# Mutations in a minibinder against a DUF2147 protein

The target is a DUF2147 domain-containing protein from *Rhodosalinus halophilus*.

Target sequence: MTSPSPLSSFAAMGLIAAQAVPAGAEPVLGTWRTGPDSKDQYAHVVVERCAQDICGTIARAFDAQGREIHTPNVGERVFWGLEPAGGNRYEGRAYVPAHDRTYDGELVLEGDRLTVRGCLGPVCRSQKWRRVR

Starting binder: GLKNMTKKEAEEELEKLVEEFWENVGKMSDEEVEKYAKIYIELVKRYGLEEFAKELEKKSSNMKFMDQ

Backbone model:
């Protein structure tokens, strides 16, 4: 399976099934620190494979002084259905707990920085996250 | 309708609209979201604010991800 030319049979576009990039090779995977909220709280979001896609879950939350806190948001899935969308972009669904609403989501990876974007129609908002590990 | 404005005034109106949108989005119905989206589109189109809207999106620090 690994011997055939990896350079994409353009003729096989319809056959690019859900065979995702191996987990260890997907650079968006890992733990990301969110930007601060209105109380200067932030979270660590773990981005990992889930079935055929990529998902993100709030794993830890912190107060403005960097002390770990417990909130109902810990454990919430905030991204799902993420798939590579060309370049360093990923597209899927994003849930924002503060709004109790799901958005069209986009992640753009640039090294240790992640631009997280959510849209409702033409109105979009983004935030920059930093890799923790 | 929208009043006749300078481009700078329209930029301020768009910024206010976007702030109000994100402040209230958790309580909005789908119909209310659509109404805001239409006003947003009209402001951007009438006053040529496409680049300002991109910059406004990038400057947003008001994602209330953890506010519960």
């Amino acid at each position: 399976m690994t011997s055939p030319s990896p350079l994409s049979s353009f003729a096989a576009m319809g056959l690019i099934a859900a065979q995702a990039v191996p987990a260890g090779a997907e650079p968006v995977l890992g733990t990301w620190r969110t930007g601060p909220d209105s109380k200067d709280q932030y979270a660590h979001v773990v981005v990992e494979r889930c079935a055929q896609d990529i998902c993100g879950t709030i794993a830890r939350a912190f107060d403005a002084q960097g002390r770990e806190i417990h909130t109902p948001n810990v454990g919430e899935r905030v991204f799902w259905g993420l798939e590579p969308a060309g370049g360093n972009r990923y597209e899927g669904r994003a849930y924002v707990p503060a709004h109790d609403r799901t958005y069209d989501g986009e992640l753009v990876l640039e090294g240790d920085r992640l631009t997280v974007r959510g849209c409702l129609g033409p109105v979009c908002r983004s935030q920059k996250w930093r890799r923790v590990r | 309708g929208l009043k006749n404005m300078t481009k700078k005034e329209a930029e301020e109106e768009l910024e206010k609209l976007v702030e109000e949108f994100w402040e209230n989005v958790g309580k909005m119905s789908d119909e209310e979201v659509e109404k805001y989206a239409k006003i947003y589109i009209e402001l951007v189109k009438r006053y040529g604010l496409e680049e300002f809207a991109k910059e406004l999106e990038k400057k947003s620090s008001n994602m209330k991800f953890m506010d519960q």

All structures and outcomes here are computational predictions, not measurements.

## Trial 1: E57L

E57L likely makes a far poorer binder than the starting design. From the binder's third helix, Glu57 forms a salt bridge with target Arg117 and lies against Cys124 and Arg125. Leucine cannot pair charges, which may explain the loss, but the mutant's placement is too uncertain to interpret.

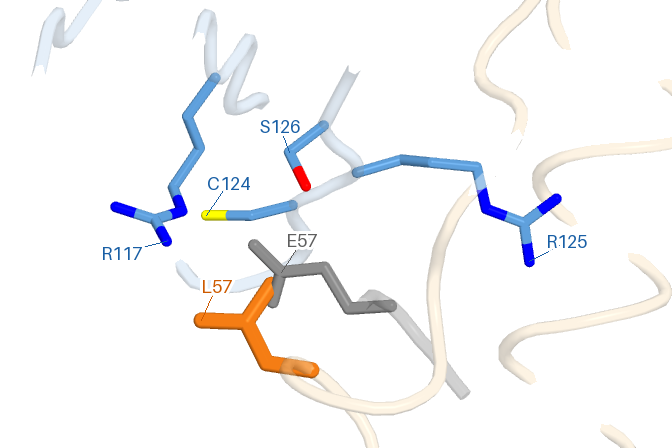
E57L near target Arg117, Cys124 and Arg125, with the old side chain gray, the new one orange and target residues blue. Here and below, any dashes link polar atoms that lie close in one sampled model; the text goes by what most predictions agree on, which may be fewer bonds.

## Trial 2: I41Y + M63W

Compared with the starting design, I41Y + M63W produces equivalent predicted binding. In the second helix, Tyr41 only grazes target Pro122, where isoleucine rested against it. In the binder's tail, Trp63 reaches beyond methionine's contacts to target Val96, Tyr103 and Val116–Gly118. Gain and loss may cancel, and neither mutation is kept.

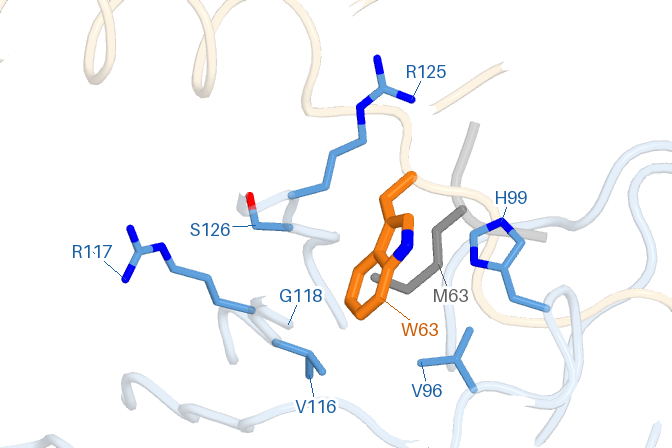
M63W near target Val96, Val116, Arg117 and Arg125.

## Trial 3: N62E + K64E

N62E + K64E improves predicted binding, and the pair becomes part of the best design so far. Both replaced tail residues make only glancing contacts. Glu62 now forms a backbone-to-backbone hydrogen bond with target Ser126, and Glu64 settles against target Asp37 and Ser38. The tail may be better seated, though neither mutation can be credited alone.

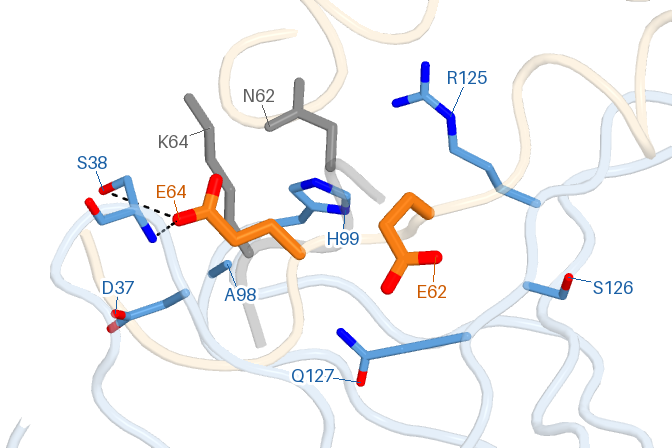
N62E + K64E near target Asp37, Ser38 and Ser126.

## Trial 4: E57L + D67R

E57L + D67R likely gives a much poorer binder than the best design so far. Unlike the loosely engaged Asp67, Arg67 forms salt bridges with target Glu76 and Asp100. However, Leu57 gives up the bridge to target Arg117, and the tail loses backbone hydrogen bonds to target Arg125 and Ser126. Given trial 1, E57L is the likelier cause.

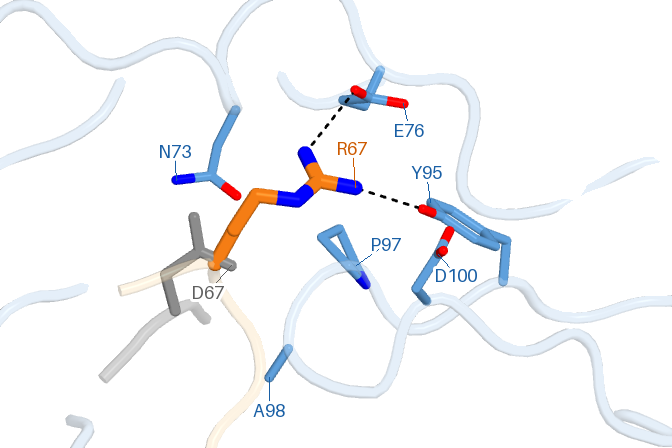
D67R near target Asn73, Glu76, Tyr95 and Asp100.

## Trial 5: D67G + Q68N

Against the best design so far, D67G + Q68N produces tighter predicted binding and is carried forward. At the tail's tip, Gly67 makes as little contact as aspartate did, while Asn68 lies closer against target Lys39 than glutamine. Binder Glu62 trades its Ser126 bond for contact with target Gln127 and a hydrogen bond to the Lys128 backbone. Removing an acid near target Asp37 may help, but the mutations are not separated.

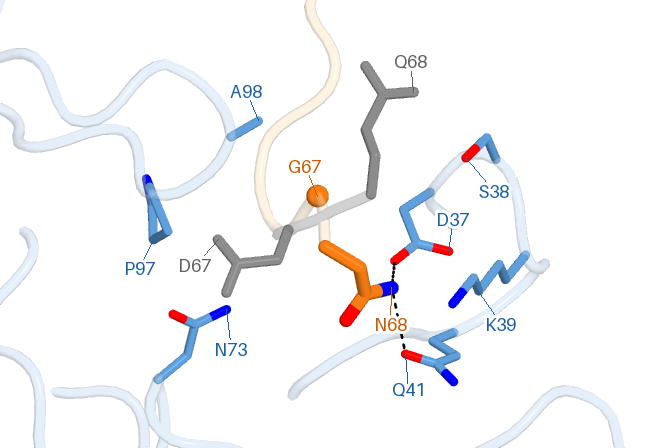
D67G + Q68N near target Asp37, Lys39 and Asn73.

## Trial 6: M66L

M66L has essentially no effect on predicted binding and is not kept. Like methionine, leucine at this tail position sits against target Asp37, Tyr42 and Ala43 and hydrogen-bonds through its backbone to Asn73. It gains target Gln41 but loses Ile58 and a backbone bond to Ala98. Either hydrophobic side chain seems adequate.

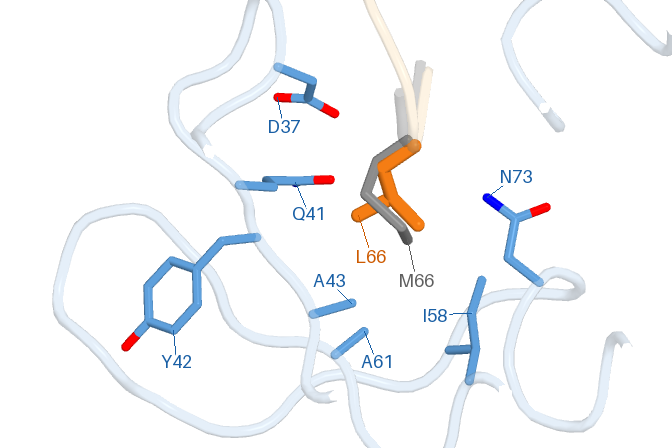
M66L near target Gln41, Tyr42, Ala43 and Ile58.

## Trial 7: F21Y + E64I

F21Y + E64I likely makes a poorer binder than the best design so far. In the first helix, Tyr21 replaces phenylalanine's nonpolar contact with target Leu120 by a hydrogen bond to its backbone. Ile64 leaves glutamate's site by target Asp37 and Ser38 for Arg125 and Gln127, and binder Glu62 loses its hold on Gln127 and Lys128. Either the added hydroxyl or the rearranged tail could be responsible.

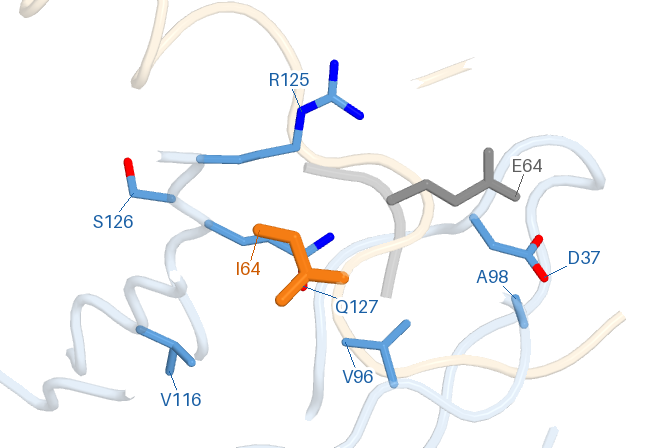
E64I near target Asp37, Arg125 and Gln127.

## Trial 8: M63I

M63I produces predicted binding equivalent to that of the best design so far, and Met63 stays. Isoleucine preserves contact with target Val96, His99, Tyr103 and Arg125, along with backbone hydrogen bonds to Ser126 and Gln127. Those bonds need no particular side chain, which may explain the tolerance.

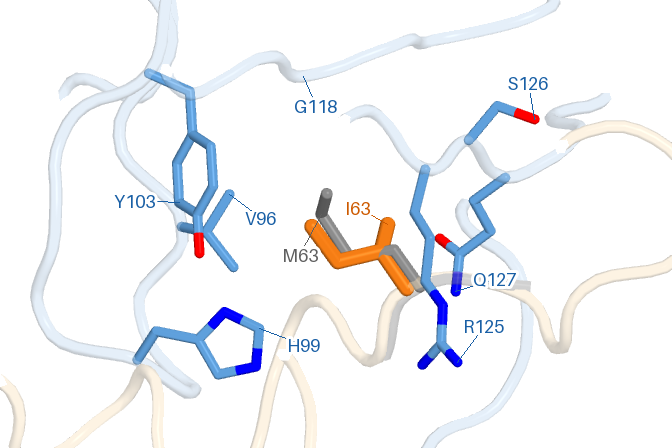
M63I near target Val96, His99, Tyr103 and Ser126.

## Trial 9: S61P

S61P improves predicted binding and joins the best design so far. Ser61, in the loop after the third helix, hydrogen-bonds through its backbone to target Arg125, whereas proline rests against that residue. Its ring also restricts the backbone and may hold the tail in a suitable shape.

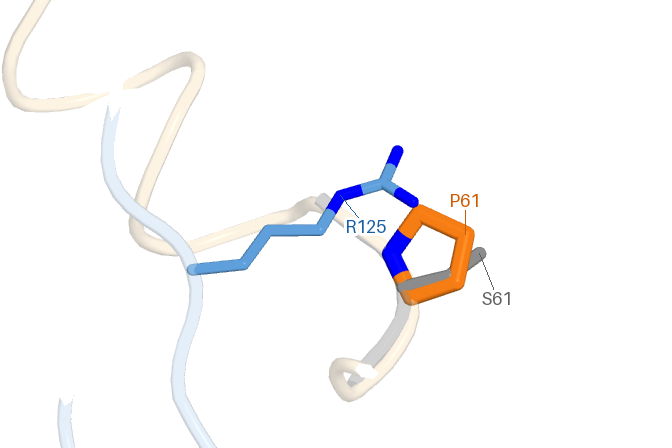
S61P beside target Arg125.

## Trial 10: M66L

With Pro61 present, M66L is likely on par with the best design so far and is set aside. Leucine again exchanges target Ile58 for Gln41 while staying against Tyr42 and Ala43. Its backbone now bonds to target Ala98 instead of Asn73, apparently an even trade.

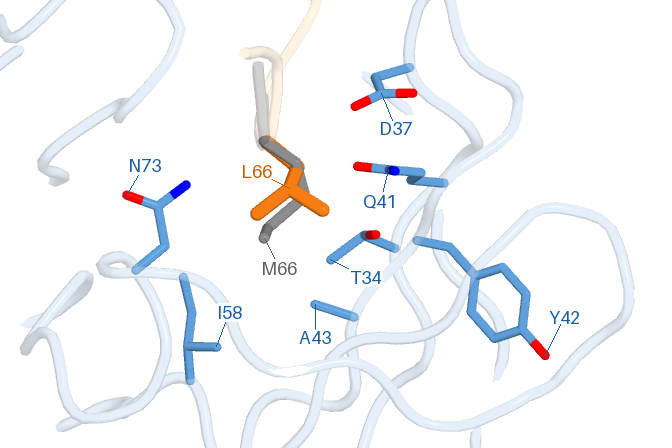
M66L near target Tyr42, Ala43, Ile58 and Asn73.

## Trial 11: Y40F + M63I

Y40F + M63I produces about the same predicted binding as the best design so far and is not adopted. In the second helix, Phe40 keeps tyrosine's contacts with target Pro122 and Val123 and adds Leu120, while binder Ala37 and Ile41 slip off Pro122. Ile63 loses target Tyr103 but retains its backbone bonds. Contact seems merely redistributed.

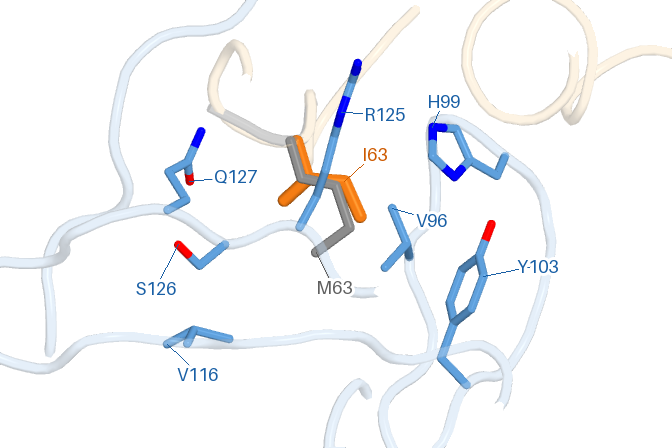
M63I near target Val96, His99, Tyr103 and Arg125.

## Trial 12: A37R + Y40F

A37R + Y40F leaves predicted binding about unchanged and is not kept. Where binder Ala37 touches target Pro122, arginine lies against Leu120, presumably through its nonpolar stem, and forms no salt bridge. Phe40 again covers target Leu120, Pro122 and Val123. This hydrophobic patch seems to offer the new charge no partner.

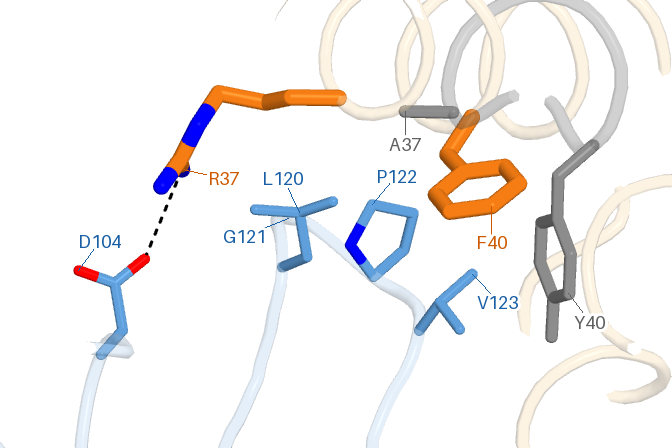
A37R + Y40F near target Leu120, Pro122 and Val123.

## Trial 13: M63I

M63I alone, now beside Pro61, is likely level with the best design so far, so methionine remains. Isoleucine reproduces its contacts and backbone bonds and also touches target Ser126, while binder Met66 loses target Ile58. Branching at position 63 appears harmless.

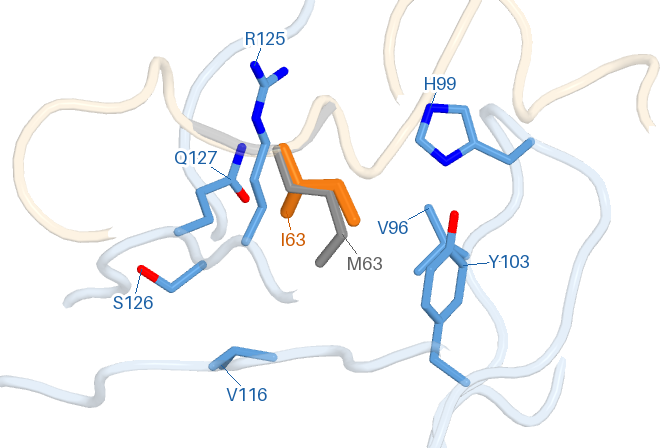
M63I near target Val96, Tyr103, Ser126 and Gln127.

## Trial 14: Y40F

Y40F alone yields predicted binding comparable to the best design so far, and Tyr40 stays. Phenylalanine adds target Leu120 to Pro122 and Val123, but binder Phe21 loses Val123, and Ala37 and Ile41 lose Pro122. The hydroxyl appears dispensable.

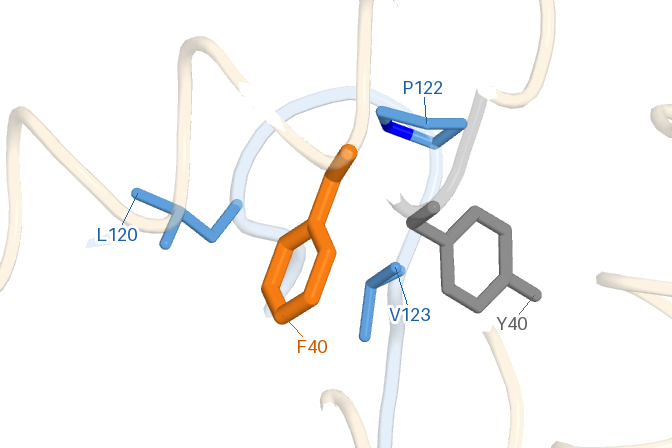
Y40F near target Leu120, Pro122 and Val123.

## Trial 15: E62A

E62A weakens predicted binding and is dropped. Binder Glu62 lies along target Gln127 and hydrogen-bonds to the Lys128 backbone, whereas alanine only brushes this strand. The isolated change suggests that glutamate's reach and polar tip matter.

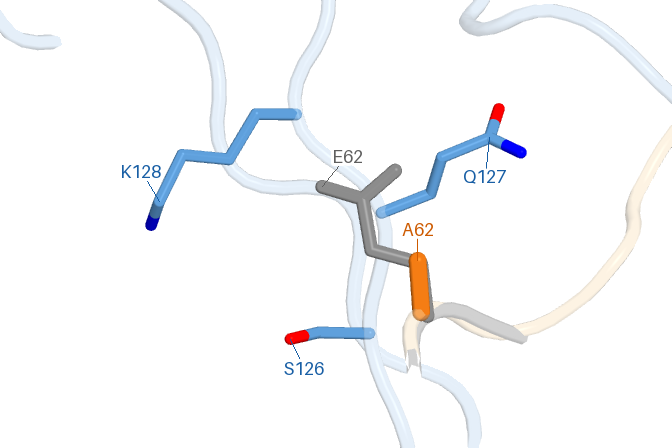
E62A near target Ser126, Gln127 and Lys128.

## Trial 16: S60D + E62N

S60D + E62N likely gives a poorer binder than the best design so far. At the tail's base, Asp60 forms a salt bridge with target Arg125, which serine hardly reaches. Asn62 bonds through its backbone to Arg125 but loses glutamate's contacts with target Gln127 and Lys128, and binder Met63 loses its Ser126 bond. Shortening residue 62 is a plausible cause, consistent with E62A.

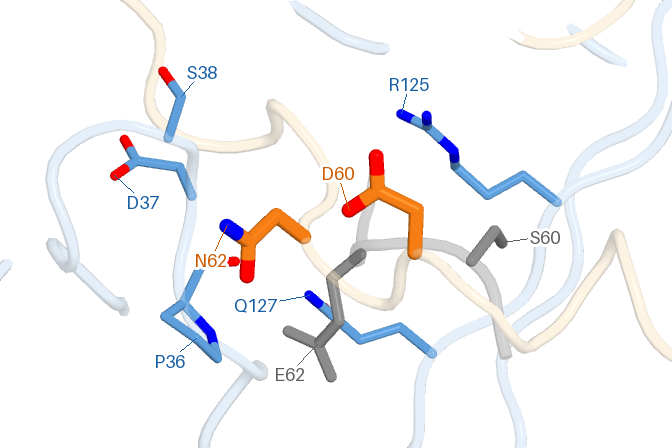
S60D + E62N near target Arg125 and Gln127, with the old binder laid onto the new pose.

## Trial 17: V33R + F65Y

Relative to the best design so far, V33R + F65Y produces far looser predicted binding. In the second helix, Arg33 keeps valine's contact with target Leu120 but brings positive charge near target Arg101, whose salt bridge to binder Asp30 disappears. In the tail, Tyr65 retains target Val96, Pro97 and Trp129 but loses phenylalanine's contacts with Thr34 and Val78. Charge repulsion and a hydroxyl in a largely nonpolar site could both contribute.

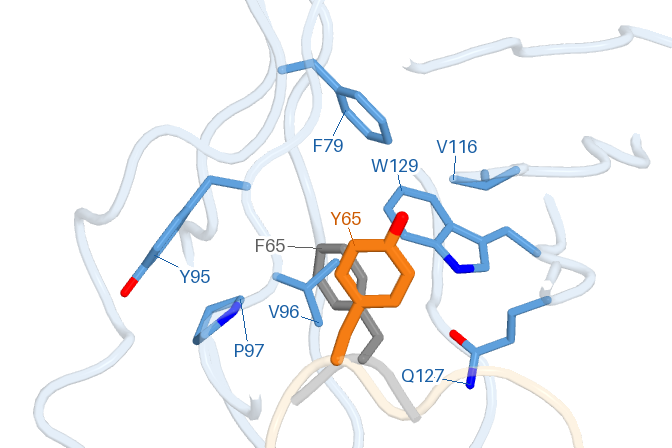
F65Y near target Val96, Pro97 and Trp129.

## Trial 18: V25S + E64Q

V25S + E64Q greatly weakens predicted binding. In the first helix, Ser25 keeps valine's backbone bond to target Arg101 but loses its contact with His99. Gln64 leaves target Ala98 to hydrogen-bond with the Ser38 backbone, and binder Pro61 comes away from target Arg125. Lost nonpolar contact may matter, though these modest shifts do not fully explain so large a drop.

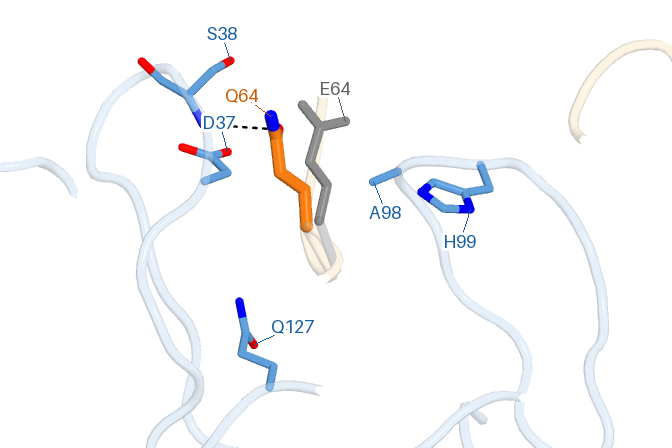
E64Q near target Asp37, Ser38 and Ala98.

## What this target wants from a binder

The best design overall carries S61P + N62E + K64E + D67G + Q68N. It is predicted to bind far better than the starting design, with a confidently modelled interface.

Final binder: GLKNMTKKEAEEELEKLVEEFWENVGKMSDEEVEKYAKIYIELVKRYGLEEFAKELEKKSPEMEFMGN

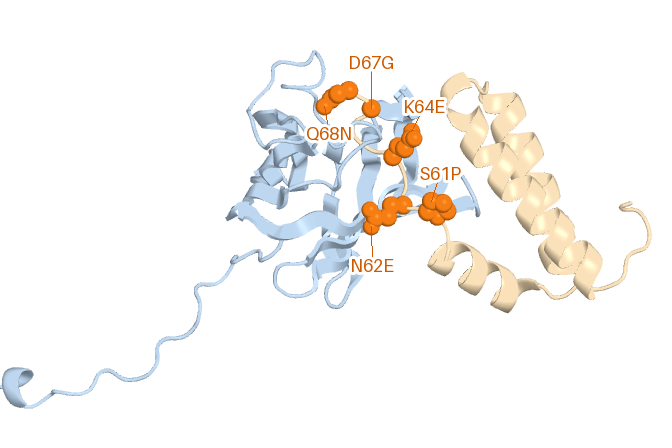
The final complex, with the target pale blue, the binder pale orange and side chains that differ from the start as orange spheres.

The predictions favor hydrophobic helix faces flanked by acids. Binder Phe21, Trp22, Val25, Val33 and an aromatic residue at 40 cover target His99, Tyr103, Leu120, Pro122 and Val123, although Trp22 is never varied. Binder Asp30 and Glu57 pair with target Arg101 and Arg117.

In the tail, where all the retained mutations lie, the predictions favor proline at 61 and glutamate at 62. Methionine or isoleucine serves at 63, and methionine or leucine at 66, with binder Phe65 lodged against target Val78, Val96 and Trp129. Glu64, Gly67 and Asn68 are supported only as members of pairs.

The predictions argue most directly against replacing binder Glu57 with leucine or shortening Glu62. Paired trials also caution against positive charge at 33, serine at 25, tyrosine at 21 or 65, and isoleucine or glutamine at 64. New salt bridges elsewhere bring no predicted net gain when the existing anchors are lost.